The target is 2-amino-4-hydroxy-6-hydroxymethyldihydropteridine pyrophosphokinase from Sphingomonadales.

Target sequence: MAKSSYLIALGSNQRHARIGPPAKVVRSAFGALNDQAGKLCAQSQILFSNPVGPSSRRYANAVAIIVCPDNPLELLGTLQNIESQYGTRRGQRWSRRVLDLDIIMWSGGPFLNTSPDLIIPHIAMHERAFVLQPANEIARDWRDPITGLAIRHLASREKRGKPLDREANHH

Starting binder, a 63-residue minibinder: QSYEEIREEFFDELREKAKNSGSDEPARRILRRAIEVYSEVMEEQAEEQNRRRRRRRRRRRRQ

Here is the predicted structure of the unmutated complex.
């Protein structure tokens, strides 16, 4: 196959000086994905997450489906370049990035690399409502190649409320 | 290729990469986390499949 489909998670909890608040950062990032990473085939609505911990800011989260000829490592490099264009807060050492982009799933199946670190499917997706809810909107029939379970099942599993509510809200 | 085989190959590769990373604690932590997450998901799936099998057997006995 010459092209792959990818499910990408987008997140922001930092204002951008020119673009604005996190929701506008995420909205801008759909365009950046379409311009630089591949064909944007679907985008979710933007979901807001409550902060976890005393100093955390609200996240804006979404997912997108892109199609491109890149393998996972090539795409990772492109996504990292897009993130760098959005930058970090000035004047703070180790400050958070304005935009986070993650590869959640790949039509080619599982992928594992450790220099650089890249694991597909993204293991934390199982615990993250802010990934599974928007993914259920646009990719509900996509299957986790490790379990065989569809995203609609994984989203329903996450909603049933198990002892992950203190862990699942960490970013 | 079955999901069981895909899962086994995935974890075999993760163990191999952790072994080849020397004392790379992040790779070992990723393995541990992946085992925890997928064990829980698979246990829940197995329990749901057992409930469905019991329901089918009860329906067949009544027919």
């Amino acid at each position: 196959m010459a092209k792959s489909s990818y499910l990408i998670a987008l997140g922001s909890n930092q204002r951008h000086a020119r673009i604005g608040p996190p929701a506008k950062v995420v909205r801008s990032a759909f365009g950046a994905l379409n311009d630089q990473a591949g064909k944007l085939c679907a985008q979710s609505q933007i979901l807001f997450s409550n902060p976890v911990g005393p100093s955390s800011r609200r996240y804006a989260n979404a997912v997108a489906i892109i199609v491109c000829p890149d393998n996972p490592l090539e795409l990772l490099g492109t996504l990292q370049n897009i993130e760098s264009q959005y930058g970090t807060r000035r004047g703070q050492r180790w400050s958070r990035r304005v935009l986070d982009l993650d590869i959640i799933m790949w039509s080619g199946g599982p992928f594992l690399n450790t220099s650089p670190d890249l694991i597909i499917p993204h293991i934390a997706m199982h615990e993250r409502a802010f990934v599974l809810q928007p993914a259920n909107e646009i990719a509900r029939d996509w299957r986790d190649p490790i379990t065989g379970l569809a995203i609609r099942h994984l989203a329903s599993r996450e909603k049933r409320g198990k002892p992950l509510d203190r862990e699942a809200n960490h970013h | 290729q079955s999901y069981e085989e895909i899962r086994e190959e995935f974890f075999d590769e993760l163990r191999e990469k952790a072994k080849n990373s020397g004392s790379d604690e992040p790779a070992r932590r990723i393995l541990r986390r992946a085992i925890e997450v997928y064990s829980e998901v698979m246990e829940e799936q197995a329990e749901e499949q057992n409930r469905r099998r019991r329901r089918r057997r009860r329906r067949r006995r009544r027919q």

Every structure and every verdict below is a model's computed reading of the interface; nothing here was measured in a lab.

## Variant 1: Y3S and E13I

Y3S with E13I, compared with the running best (here the starting design), is predicted to reduce affinity for the target. Both mutations are on the binder's helix 1. Y3, near its start, packs against the target's loop residues P145 and G148, and S3 makes no lasting contact there. E13 packs on the target's L112, and I13 still does. The binder's Y38, on helix 2, also loses its hydrogen bond to the target's H126. A likely reason is that serine is too small to replace the tyrosine ring, but the two mutations came together, so the loss can't be pinned on either. The starting design remains the running best.

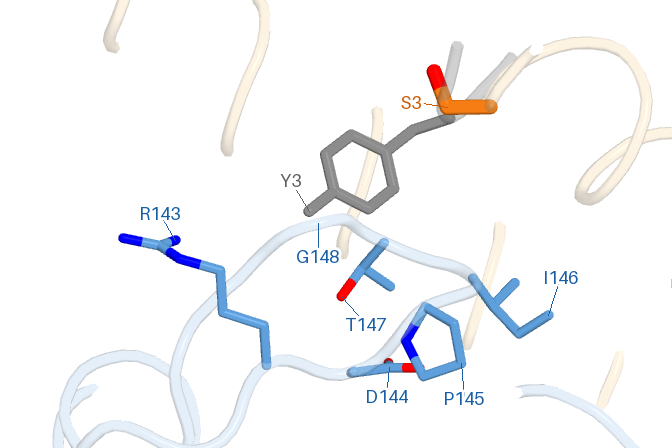
Y3S in close-up, old side chain gray and new one orange, with the target's R143, D144, P145, I146, T147 and G148 in blue. Dashes in these pictures mark polar contacts in a single prediction; the discussion ignores those that don't recur across predictions.

## Variant 2: F10I

log, predicted binding: mut=F10I vs ref=the running best -> much worse. F10 sits mid-helix 1 and lays its ring against three greasy target residues, P110, I119 and I146. With isoleucine there, the model no longer settles on a trustworthy placement of the binder. Isoleucine is just as water-averse, so greasiness alone doesn't seem to be enough; the inference is that this patch needs the breadth of an aromatic ring. F10 stays.

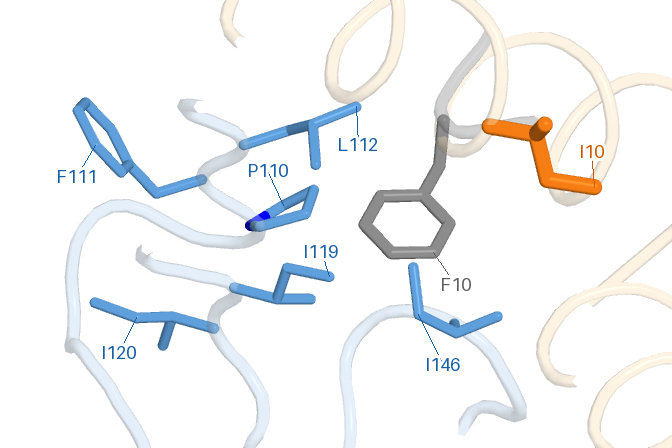
F10I, with the variant laid onto the earlier design's pose, beside the target's P110, F111, L112, I119, I120 and I146.

## Variant 3: Y38L

The modeled complex suggests that Y38L, versus the running best, loosens binding to the target. Y38 is on helix 2, where it hydrogen-bonds to the target's H126 and packs on H126, D144, I146 and T147. L38 leaves the model unsure how the two proteins meet, so no replacement contacts can be read. Leucine keeps some greasy bulk but has neither a ring nor a hydroxyl. That probably matters at a spot where the target offers both greasy and polar neighbors. The starting design is still the one to beat.

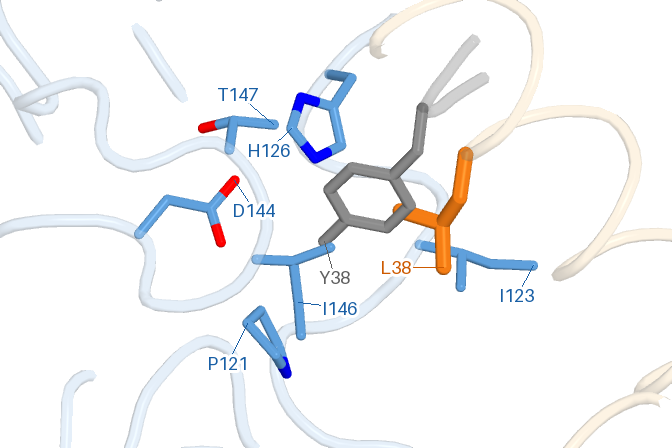
Y38L beside the target's P121, I123, H126, D144, I146 and T147.

## Variant 4: K17S

Should K17S be adopted, the target is expected to be held far more weakly. K17 lies toward the end of helix 1 and packs along the target's L112 and T114. In the variant, the model can't place the interface with any confidence. Lysine owes its contacts here to a long, flexible chain, greasy for most of its length. Serine is short and polar, so it probably can't cover the same surface. K17 is retained.

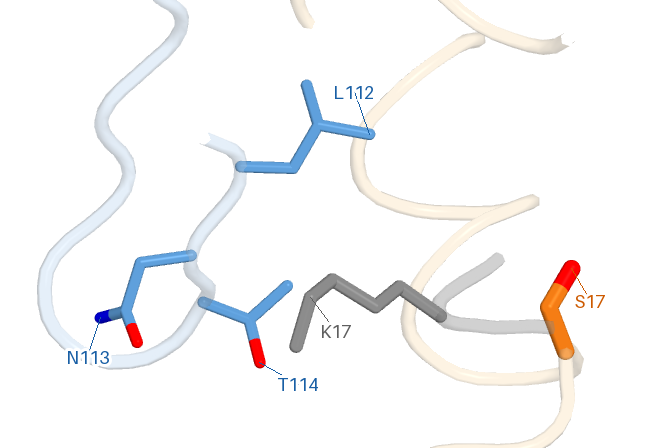
K17S beside the target's L112, N113 and T114.

## Variant 5: F10L and A34L

F10L with A34L greatly weakens predicted binding to the target. F10 packs on the target's P110, I119 and I146, while A34, on helix 2, packs on the target's I123. With both leucines in, a dependable docked arrangement is lost. F10L again swaps the ring for a branched greasy chain, the same kind of change as F10I, and that may be enough to explain the result. A34L puts a larger side chain where a small one sat, but its share of the damage can't be separated here. Neither mutation is kept.

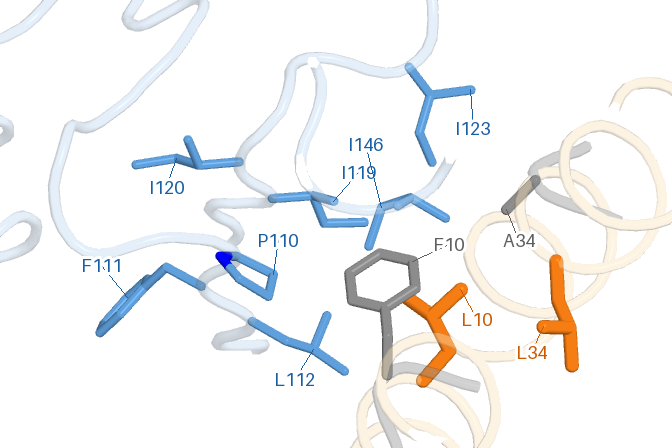
F10L and A34L, with the variant laid onto the earlier design's pose, beside the target's P110, F111, L112, I119, I120, I123 and I146.

## Variant 6: E40F and Q45A

E40F with Q45A, compared with the running best, is predicted to reduce affinity for the target. Both are on helix 2. E40 only grazes the target's R157 and K162; F40 instead packs on the target's L164. Q45 packs on the target's L149, and the smaller A45 still does. Around them, the binder's L31 gains packing on T114, and Y38 trades its hydrogen bond to H126 for one to the backbone of P121. Y38 also loses its packing on T147, and V41 loses its packing on R157. With gains and losses mixed and two mutations made at once, the contacts don't settle the cause. The starting design holds its place.

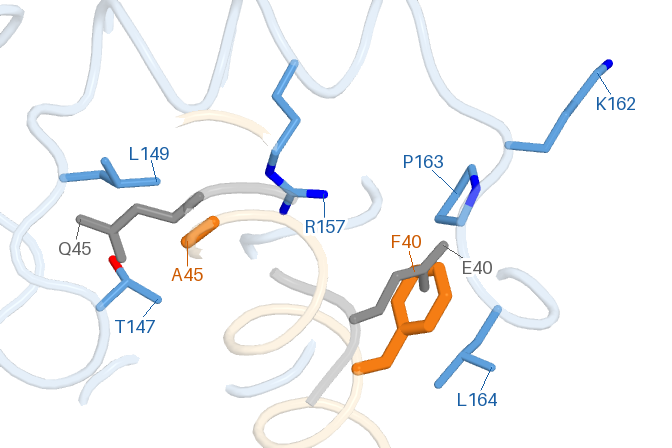
E40F and Q45A beside the target's T147, L149, R157, K162, P163 and L164.

## Variant 7: Q45I

log, predicted binding: mut=Q45I vs ref=the running best -> better. Q45 packs on the target's L149 from helix 2; I45 packs on both L149 and T147. Nearby, I30 gains packing on D117, V37 gains packing on E127, and Y38 gains a hydrogen bond to the backbone of P121. In exchange, contacts from A34 to I123, Y38 to T147 and V41 to R157 drop away. This is a single mutation, so the gain belongs to it. The likely reason is that a greasy side chain suits the target's L149 better than glutamine's polar amide. Q45I is carried forward, and this design becomes the running best.

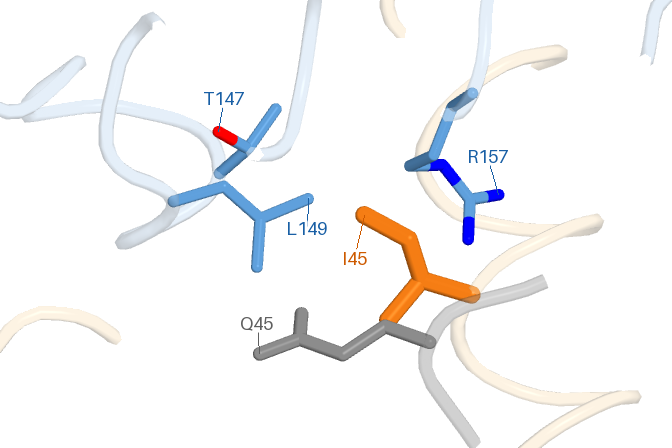
Q45I beside the target's T147, L149 and R157.

## Variant 8: R7I

The modeled complex suggests that R7I, versus the running best, loosens binding to the target severely. R7, on helix 1, packs on the target's I146 and hydrogen-bonds to that residue's backbone. I7 can't make a side-chain hydrogen bond, and the model finds no arrangement it can stand behind. Whether the missing hydrogen bond accounts for so large a drop is not something these contacts can show. R7 stays, alongside I45.

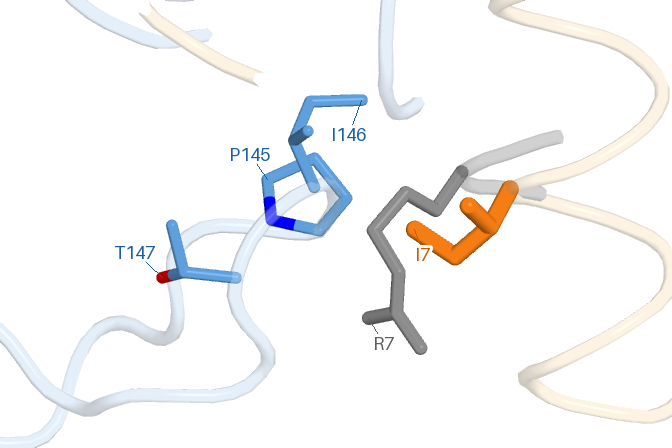
R7I beside the target's P145, I146 and T147.

## Variant 9: L31E

Should L31E be adopted, the target is expected to be held far more weakly. L31 is on helix 2 and packs on the target's T114. With E31, the predicted interface loses its definition altogether. Glutamate carries a negative charge that prefers water, so burying it where leucine had been packing is probably costly. L31 is kept.

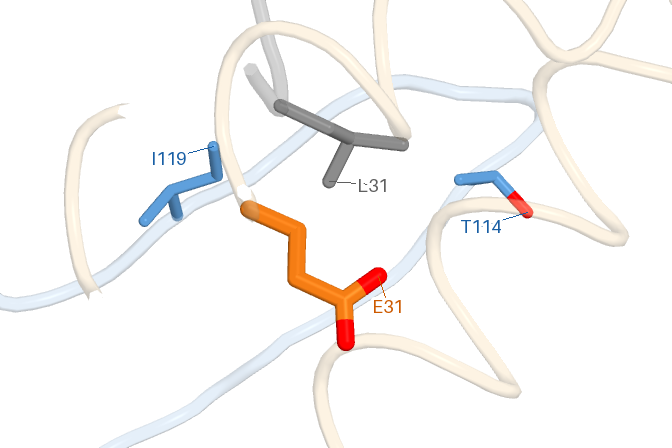
L31E, with the variant laid onto the earlier design's pose, beside the target's T114 and I119.

## Variant 10: A34K

A34K greatly weakens predicted binding to the target. In the running best, A34 lightly brushes the target's I119 and I123 from helix 2. K34 leaves the model without a believable docking. Lysine is both much longer than alanine and charged, and two isoleucines give that charge nothing to pair with. Crowding, charge or both could plausibly be at fault. The alanine remains.

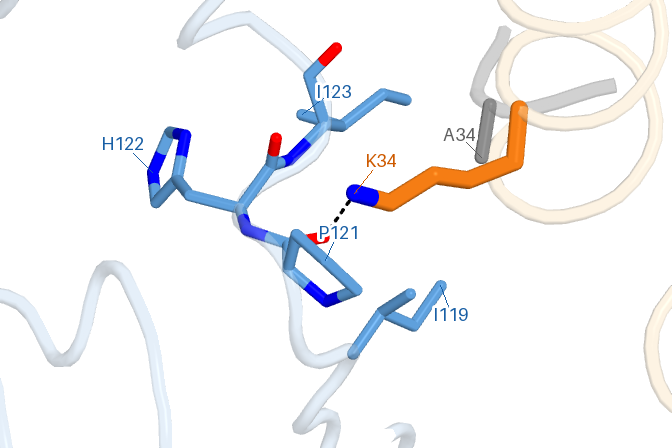
A34K beside the target's I119, P121, H122 and I123.

## Variant 11: Y3H and E48Q

Y3H with E48Q, compared with the running best, is predicted to reduce affinity for the target. H3 keeps a foothold on helix 1: it packs on the target's I146, T147 and G148, and its side chain hydrogen-bonds to the backbone of P145. On helix 2, E48 forms a salt bridge with the target's R157, whereas Q48 merely skims R160. A34 gains packing on I123, while V37 loses I123 and E127. Losing a charge pair is a reasonable suspect, since glutamine is neutral, but the tyrosine changed too, and the two effects can't be told apart. The running best is unchanged.

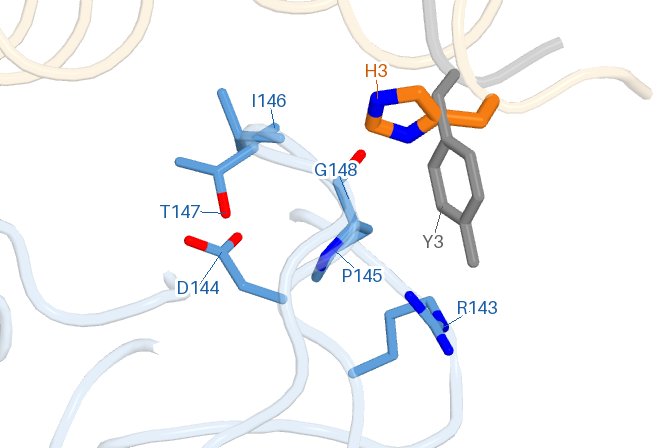
Y3H beside the target's R143, D144, P145, I146, T147 and G148.

## Variant 12: I30L and E40R

log, predicted binding: mut=I30L,E40R vs ref=the running best -> better. I30, on helix 2, packs on the target's D117 and I119, and L30 packs on the same pair. Position 40 has no lasting contact with the target either before or after the change. The contacts therefore don't explain the improvement, and the two mutations weren't separated, so neither earns the credit alone. Both are carried forward with I45 as the new running best.

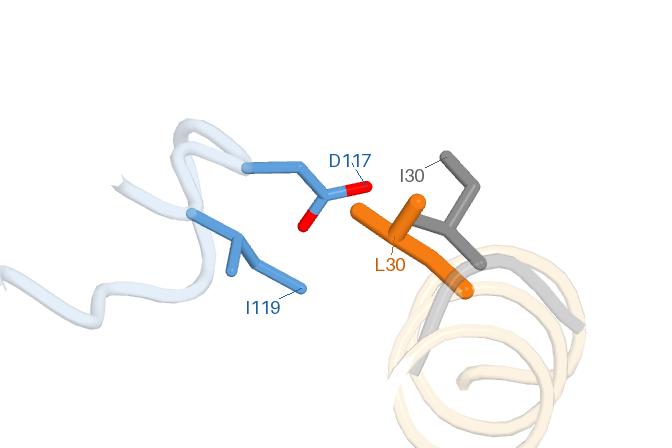
I30L beside the target's D117 and I119.

## Variant 13: P26R and R61L

The modeled complex suggests that P26R with R61L, versus the running best, does not change binding to the target appreciably. P26, at the start of helix 2, only just reaches the target's D117, and so does R26. Position 61, near the binder's far end, has no lasting contact either way. An arginine near an aspartate might have been expected to form a salt bridge, but none appears. The running best stands.

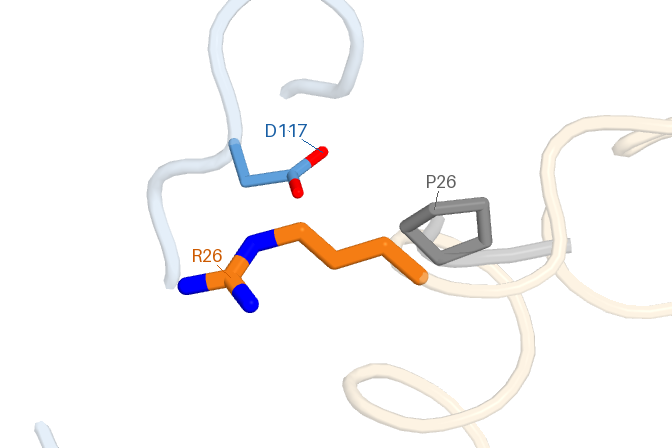
P26R beside the target's D117.

## Variant 14: R7A

Should R7A be adopted, the target is expected to be held about equally tightly. R7 packs on the target's I146 and hydrogen-bonds to its backbone; A7 keeps the packing and gives up the hydrogen bond. That bond therefore seems dispensable, and its loss is a poor explanation for the collapse seen with R7I. What makes isoleucine so much worse than alanine here isn't visible in the contacts. With no gain to claim, R7 is retained.

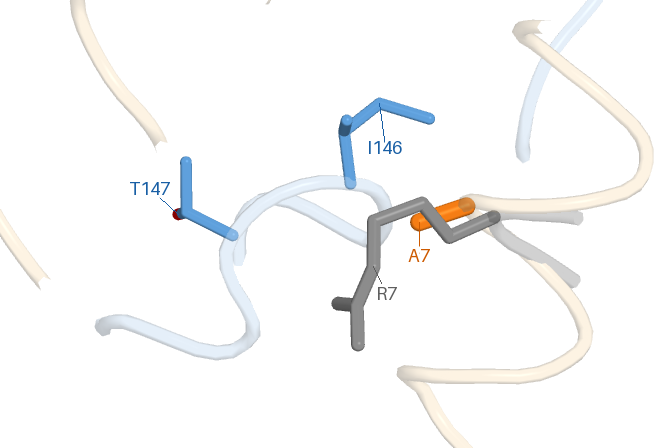
R7A beside the target's I146 and T147.

## Variant 15: L31I

L31I weakens predicted binding to the target. Both L31 and I31 pack on the target's T114, so the listed contact survives. Isoleucine matches leucine in size and greasiness but branches closer to the backbone, so the site may be sensitive to side-chain shape as well as polarity. L31 stays.

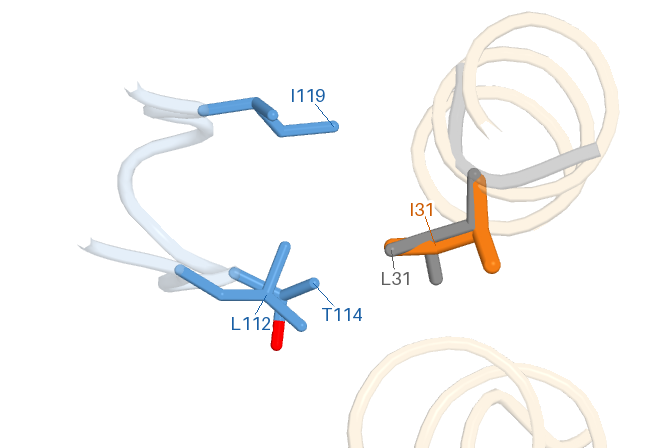
L31I beside the target's L112, T114 and I119.

## Variant 16: E43A and R60S

E43A with R60S, compared with the running best, is predicted to preserve affinity for the target, more or less. Neither position, both on helix 2, has a lasting contact with the target before or after. L31 does lose its packing on T114, yet the verdict barely moves. Side chains that don't touch the target would be expected to matter little. The running best is left as it was.

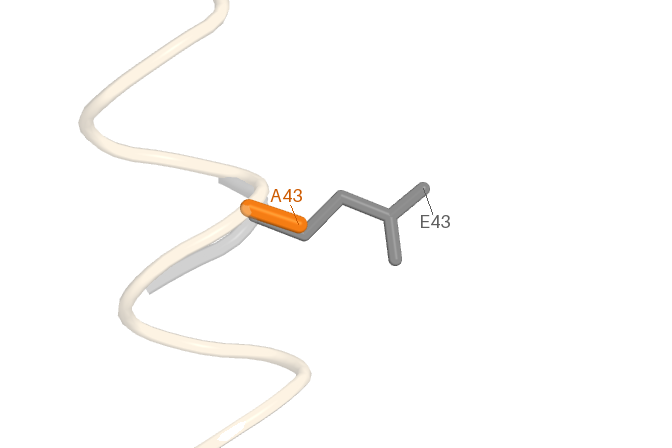
E43A, with no target residue close enough to be drawn.

## The design that stands

The best design overall is the starting binder with Q45I, I30L and E40R, and it is predicted to bind far better than the start.

Final binder sequence: QSYEEIREEFFDELREKAKNSGSDEPARRLLRRAIEVYSRVMEEIAEEQNRRRRRRRRRRRRQ

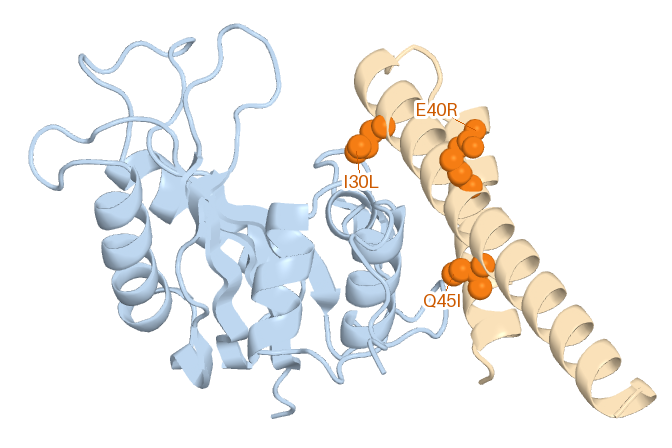
The whole final complex, target pale blue and binder pale orange, with the side chains that differ from the start shown as orange spheres.

## What this target wants from a binder

The predictions favor a two-helix binder that sets greasy side chains against the target's P110, L112, I119 and I146, with a few well-placed polar groups around them. Position 10 wants an aromatic ring: isoleucine failed alone, and leucine failed alongside A34L. Position 38 favors tyrosine, which combines a ring with a hydroxyl. Position 17 wants a long chain lying on L112, and serine is a poor substitute.

On helix 2, position 31 favors leucine over isoleucine and strongly over glutamate. Position 34 should stay small: lysine failed alone, and leucine failed in a pair. Position 45 rewards a greasy side chain of isoleucine's size against L149 and T147; alanine was tried only with E40F, so its own effect is unknown. Leucine at 30 and arginine at 40 are worth keeping together until they are tested apart.

Tyrosine at position 3 looks worth keeping, though both replacements came with a second mutation. Position 7 tolerates alanine but not isoleucine. The binder's R33 pairs with the target's E127, and E44 and E48 pair with R157. These charge matches look sensible to preserve, although none was tested alone. R52 sits near the target's R160, a like-charge pairing that remains untested.

Above all, avoid placing charge at positions 31 and 34, or trimming the side chains at 10, 17 and 38. Changes at 26, 43, 60 and 61, tried in pairs, made little predicted difference, so the contact-making positions look like the better place to spend effort.